Interviewer: This site on a Knr4/Smi1-like domain-containing protein is crowded with glutamates and aspartates. How does a nanobody grip so many carboxylates and make up for the water it displaces?

The target reads: MTDMFLEKFRALVPKYLEDEWQEEDGLTPDELDDALADHSFTIPLVLREFYLAIGGCEDLMEAYHYFWDPEELEVDDEGFLMFLEDEDEQFTWGFRTADLSIPDPIVWRRNNARGQWKSEEGTFSEFVFDMFEWAFNDED

The starting nanobody, numbered sequentially along its chain, reads: EVQLVESGGGLVQAGGSLRLSCAASGSIRRIRIMGWYRQAPGKQRVVVASIIRGGTAKYSNSVKGRFTISRDNAKNTVYLQMNSLKPEDTAVYYCWLRLSYRTEYWGQGTQVTVSS

Predicted starting complex, target first:
Amino acid sequence: MTDMFLEKFRALVPKYLEDEWQEEDGLTPDELDDALADHSFTIPLVLREFYLAIGGCEDLMEAYHYFWDPEELEVDDEGFLMFLEDEDEQFTWGFRTADLSIPDPIVWRRNNARGQWKSEEGTFSEFVFDMFEWAFNDED
Amino acid sequence: EVQLVESGGGLVQAGGSLRLSCAASGSIRRIRIMGWYRQAPGKQRVVVASIIRGGTAKYSNSVKGRFTISRDNAKNTVYLQMNSLKPEDTAVYYCWLRLSYRTEYWGQGTQVTVSS
Repeated sequence: MTDMFLEKFRALVPKYLEDEWQEEDGLTPDELDDALADHSFTIPLVLREFYLAIGGCEDLMEAYHYFWDPEELEVDDEGFLMFLEDEDEQFTWGFRTADLSIPDPIVWRRNNARGQWKSEEGTFSEFVFDMFEWAFNDED
Repeated sequence: EVQLVESGGGLVQAGGSLRLSCAASGSIRRIRIMGWYRQAPGKQRVVVASIIRGGTAKYSNSVKGRFTISRDNAKNTVYLQMNSLKPEDTAVYYCWLRLSYRTEYWGQGTQVTVSS
């Protein structure tokens, strides 16, 4: 089933933005397939459902860190599919390419100055929910 | 608002070169993708090349090996180096950029004419 994560990601909109989820907040399957068409890799189920749910929602895609659009996805020279970066481009987050067939893979983080990848020790879904909870419940 | 300023178009003989530039200004935090489209007379507007922030470029098959796209992220500027120009490259070239998936901007277009 392609909706294992979908409703949980859609729920981020009313939870943090005080607004109902709208169709434009997500990408359609056709939009996503077109955006991914030229890549040589496939993406994990969780990332596909993330884009379908909120990939069109600027307020979440750029709330704290910058999630990459599907066309921007790329694999680095160490075998990591990169999908997220911080505002200052000091860190990049990604999946090991060896893990891309896992529905909800572990997230890794690269220190861009040092070039070293370290595990965040959580799956994409866990990481995303924790990140948004921190971003929207910070002291600000 | 974002404004796009294109330059570098013109008339050139076949086999020649041109360099297009497009600078974006205004309320800009981050430009995800920049690119160039072109429209020949009586044809649809089609992609020529695009480039993401990290510098990975994509090209249409008709221009691979002859055109090079690049961007200067500090200046919010995209360039298109066009070499080995052919009469079939004659078109209006449009700068394009994406700020977010649902937010993109187009330039006014610059004419490129390649004479035989």

Designer: It starts with arginines in all three CDRs, forming salt bridges to those acids. Every structure and outcome here is computed, not measured.

Interviewer: Is R102→I, in CDR3, harmful or helpful to the complex?

Designer: Very harmful, by prediction. R102 bridges to target E31, hydrogen-bonds to the backbone of E24 and G26, and rests against G56. Isoleucine has neither the charge nor the side-chain donors, which may be why no reliable pose emerges.

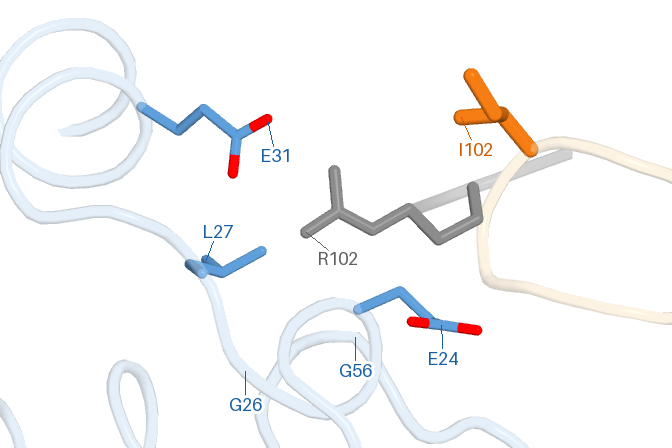
R102→I near target E24, G26 and E31, with the old side chain gray, the new one orange and target residues blue. Throughout, dashed lines are the polar contacts of just the one model drawn; the description keeps to bonds found in a majority of the models.

Interviewer: Is K58→Q/Y101→H something I'd regret ordering?

Designer: Probably; predicted binding gets far worse, and the nanobody's placement becomes uncertain. K58, in CDR2, only grazes target D38 and E71, while Y101, in CDR3, packs against target L27, D69 and P70. Losing a charge or shrinking the ring could each matter.

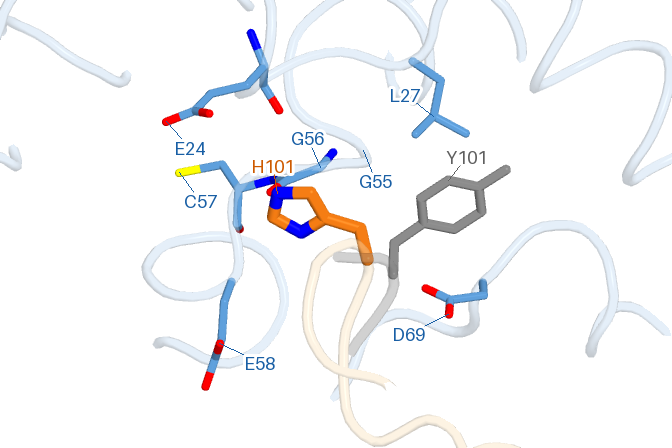
Y101→H laid onto the earlier pose, near target L27, E58 and D69.

Interviewer: Say what Y101→F does to the interaction.

Designer: Nothing notable; the modelled interaction holds. Phenylalanine keeps the packing on target L27, D69 and P70, adds contact with E31, and hydrogen-bonds through its backbone to D69. The hydroxyl seems dispensable, but with no gain, the incumbent, our best design so far, keeps tyrosine.

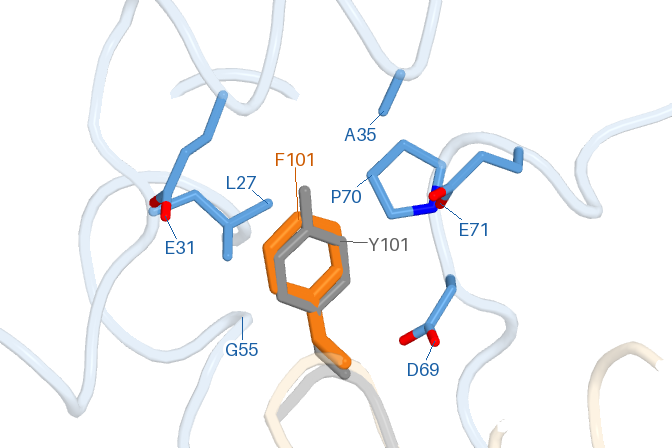
Y101→F near target L27, E31, D69 and P70.

Interviewer: Does I52→T, in CDR2, harm or help?

Designer: It helps in the prediction and enters the incumbent. Both side chains pack against target E72, so the contacts don't explain the gain. A smaller, polar residue may simply be more comfortable beside a carboxylate.

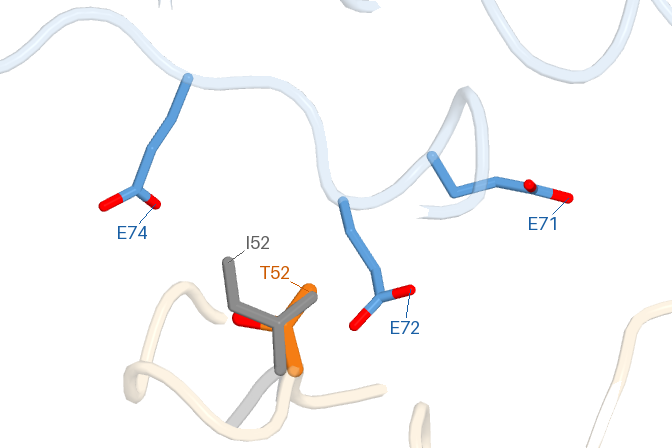
I52→T near target E71, E72 and E74.

Interviewer: Would I regret ordering Y101→E?

Designer: Probably; expected binding falls sharply, with no trustworthy pose. The ring that lay against target L27 and P70 gives way to a negative charge near D69. I infer both lost packing and repulsion.

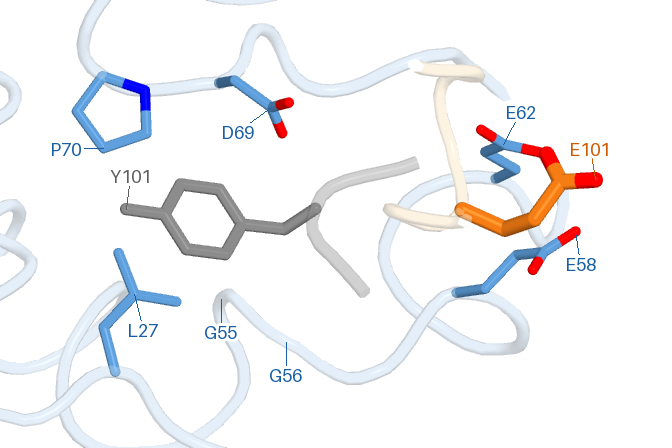
Y101→E laid onto the earlier pose, near target L27, D69 and P70.

Interviewer: What does G54→R, in CDR2, do to the interaction?

Designer: It tightens the predicted interaction, so the incumbent now carries I52→T/G54→R. Glycine makes no lasting contact, whereas arginine packs against target W68 and M82. That added surface apparently outweighs having the like charge of target R110 nearby.

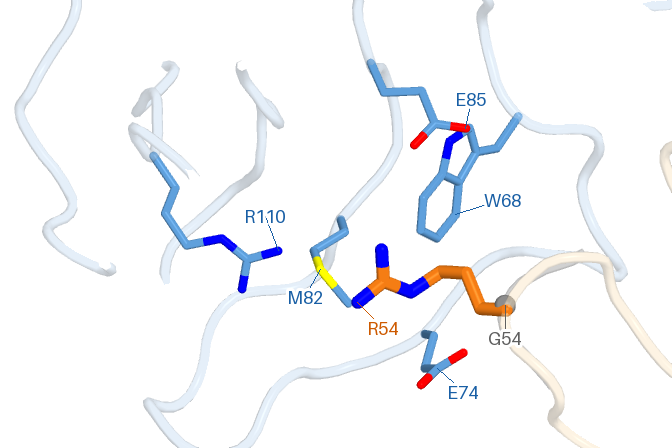
G54→R near target W68, M82 and R110.

Interviewer: Is R102→M harmful or helpful?

Designer: Strongly harmful in the model, which finds no convincing pose. Methionine is long and flexible but cannot replace arginine's bonds to target E31 and the E24 and G26 backbone. Reach alone seems insufficient.

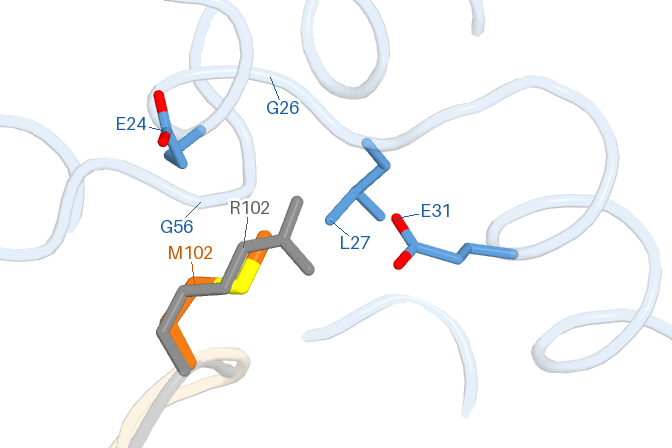
R102→M near target E24, G26 and E31.

Interviewer: Is S100→D/Y101→G an order I'd regret?

Designer: Probably; predicted binding is much weaker and the pose unresolved. S100, in CDR3, hydrogen-bonds to target E58, so aspartate would set acid against acid. Glycine also removes the ring packed on target L27 and P70. The trial can't separate those costs.

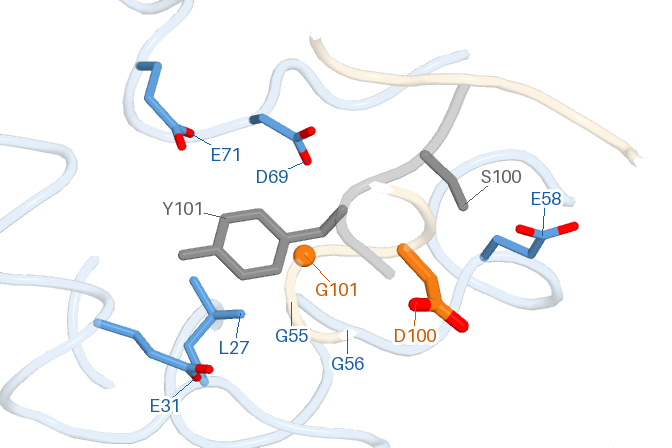
S100→D/Y101→G near target L27, E58 and D69.

Interviewer: Tell me what R54→M/R102→M does.

Designer: It greatly loosens the computed interaction, leaving no dependable pose. Methionine might plausibly replace R54 against target W68 and M82, but R102's polar bonds are gone. Since R102→M alone already does such damage, we learn little about position 54.

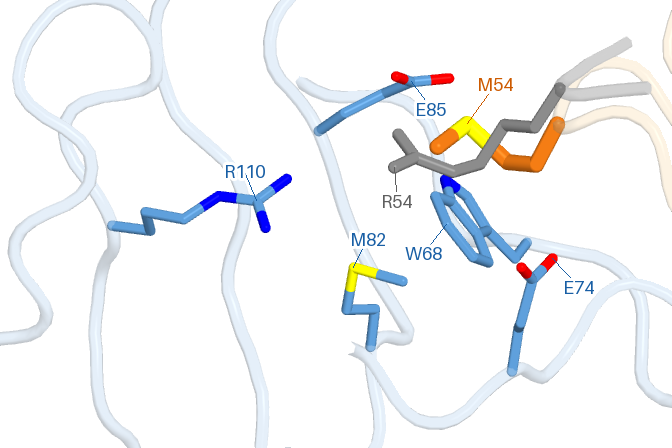
R54→M near target W68, M82 and R110.

Interviewer: Harmful or helpful: R54→P/R102→Y?

Designer: Predicted to be very harmful, with no credible placement. Proline constrains CDR2 and lacks R54's reach toward target W68 and M82. Tyrosine can donate a hydrogen bond but cannot form R102's salt bridge to target E31. Either could contribute.

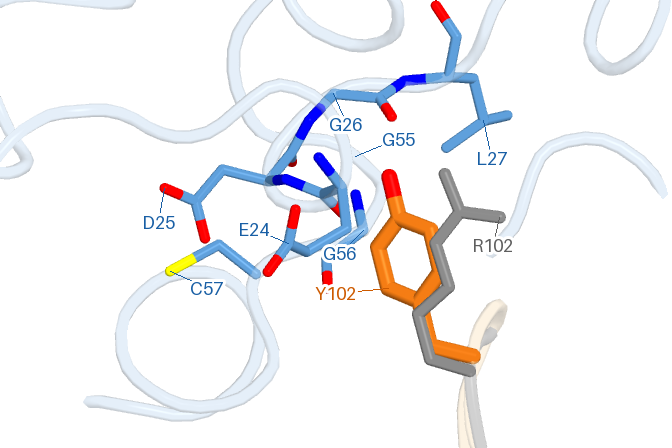
R102→Y laid onto the earlier pose, near target E24, G26 and G56.

Interviewer: Would I be sorry to order R32→W/Y101→Q?

Designer: Probably; modelled binding is far poorer, and no pose is convincing. R32, in CDR1, bridges to target E62, D69 and E72 and hydrogen-bonds to the F67 backbone. Tryptophan would put neutral bulk in that acidic cluster while glutamine removes Y101's ring, so the blame can't be assigned.

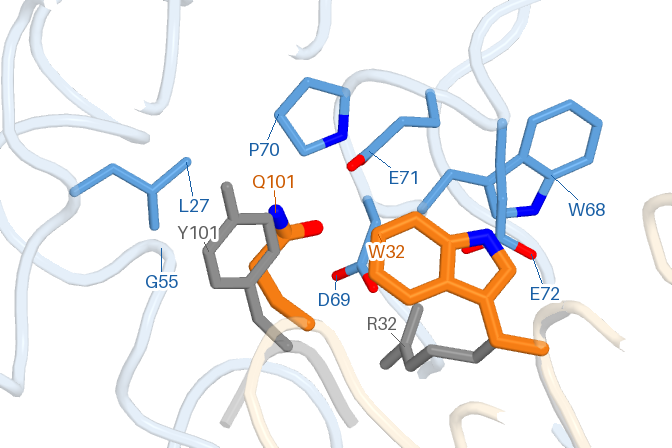
R32→W/Y101→Q laid onto the earlier pose, near target L27, D69, P70 and E72.

Interviewer: Say what R102→G does.

Designer: It loosens the predicted interaction severely, again without a reliable pose. Glycine leaves nothing to reach target E24, G26 or E31. Alongside isoleucine and methionine, this suggests that the trouble is losing arginine's bonds rather than fitting an awkward replacement.

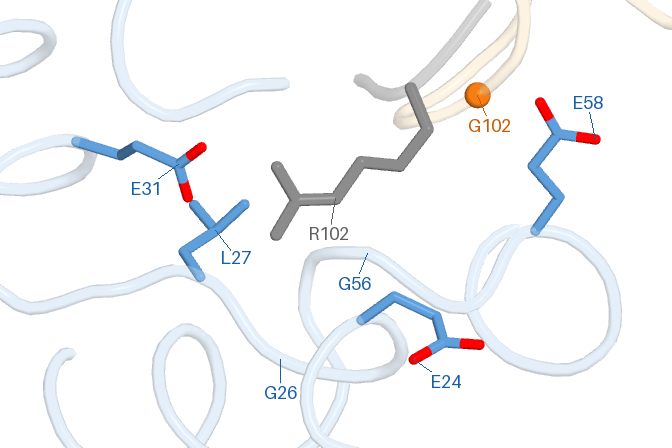
R102→G near target E24, G26 and E31.

Interviewer: Does R98→L, in CDR3, harm or help?

Designer: The model predicts substantial harm. R98 bridges to target D69 and E71; leucine makes no sustained contact, and the nanobody shifts. Its R30 leaves target Y66 and E85 for salt bridges with E62 and D69, its R32 loses packing on target E62, and its R53 gains a backbone hydrogen bond with target E72. The new contacts don't compensate, suggesting that R98 helps hold the orientation.

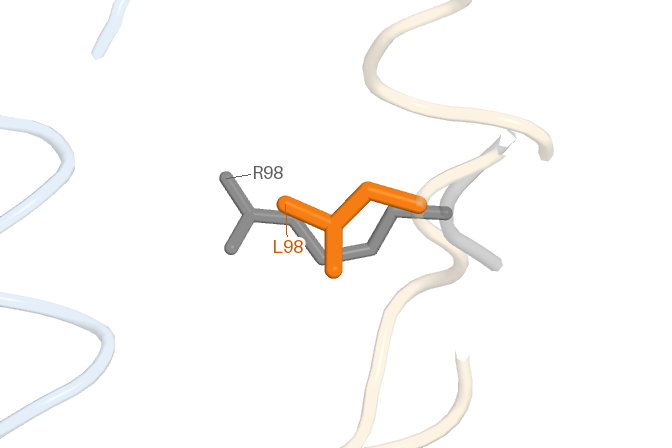
R98→L with the old binder laid onto the new pose, where no target residue is close enough to be drawn.

Interviewer: Is R32→D/R102→Y something I'd regret?

Designer: Probably; expected binding is far worse, with the placement uncertain. Aspartate reverses the charge facing target E62, D69 and E72, and tyrosine gives up the bridge to target E31. Both look costly, though neither is isolated here.

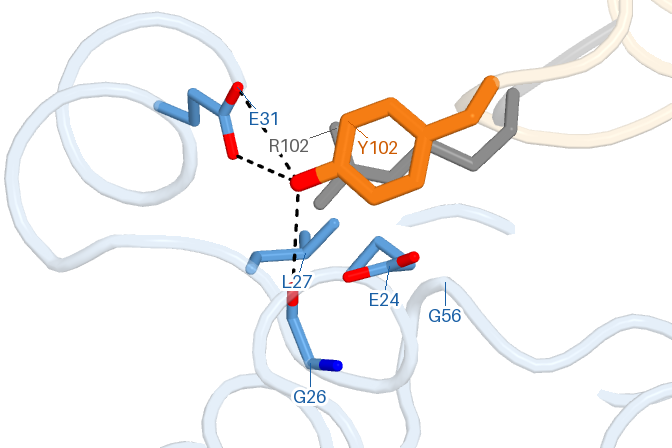
R102→Y near target E24, G26 and E31.

Interviewer: What does R30→K, in CDR1, do to the interaction?

Designer: Little; the predicted interaction holds and the incumbent stays. Lysine keeps arginine's packing on target Y66, salt bridges to E85 and E89, and hydrogen bond to the E87 backbone. Nearby, the nanobody's I33 moves from target E72 to E71. Either long, positive side chain appears to serve.

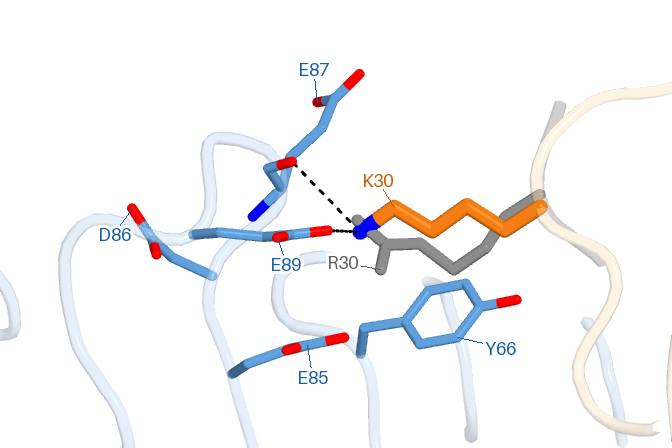
R30→K near target Y66, E85, E87 and E89.

Interviewer: Is R54→H/K58→R harmful or helpful?

Designer: Helpful by prediction, and both mutations join the incumbent. Histidine keeps the packing on target W68, trades M82 for packing and a hydrogen bond with E85, and no longer sets a positive charge beside R110. K58 by now bridges to target D38; arginine keeps that bridge and adds packing. Both changes are plausible contributors, but neither can be credited alone.

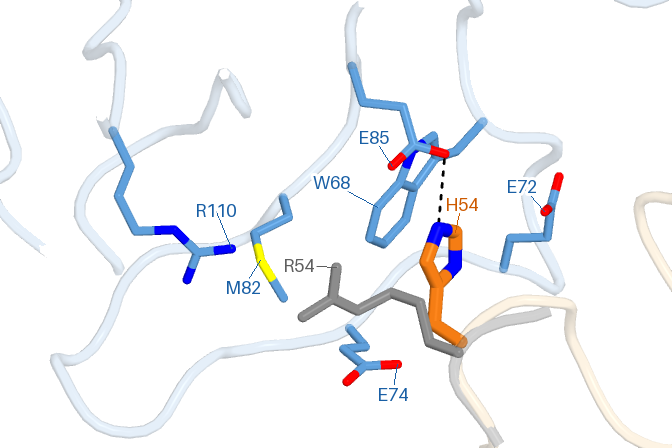
R54→H near target W68, M82, E85 and R110.

Interviewer: Which design comes out best overall?

Designer: The one carrying I52→T/G54→H/K58→R, all in CDR2. It is predicted to bind far better than the start, with a confidently modelled interface.

Its sequence is: EVQLVESGGGLVQAGGSLRLSCAASGSIRRIRIMGWYRQAPGKQRVVVASITRHGTARYSNSVKGRFTISRDNAKNTVYLQMNSLKPEDTAVYYCWLRLSYRTEYWGQGTQVTVSS

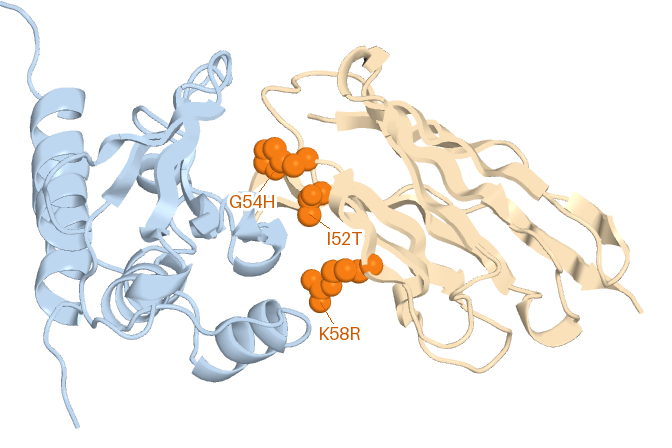
The final complex, with the target pale blue, the nanobody pale orange and side chains that differ from the start as orange spheres.

Interviewer: So what does this target want from a binder?

Designer: The predictions favor well-placed positive charges. Keep the nanobody's R102 against target E31 and the nearby backbone, and its R98 against target D69 and E71. R32 looks central to the target's E62, D69 and E72 cluster, though it is only changed in pairs. Position 30 takes arginine or lysine, and 101 suits tyrosine or phenylalanine against target L27 and P70. The nanobody's S100, R53 and T56 supply polar contacts to target E58, E89 and E74, respectively.

In CDR2, the predictions favor threonine at 52 and a side chain at 54 that reaches target W68, best of all histidine paired with arginine at 58. They argue against uncharged replacements at 98 or 102, giving up the six-membered ring at 101, and introducing acids opposite the target's own.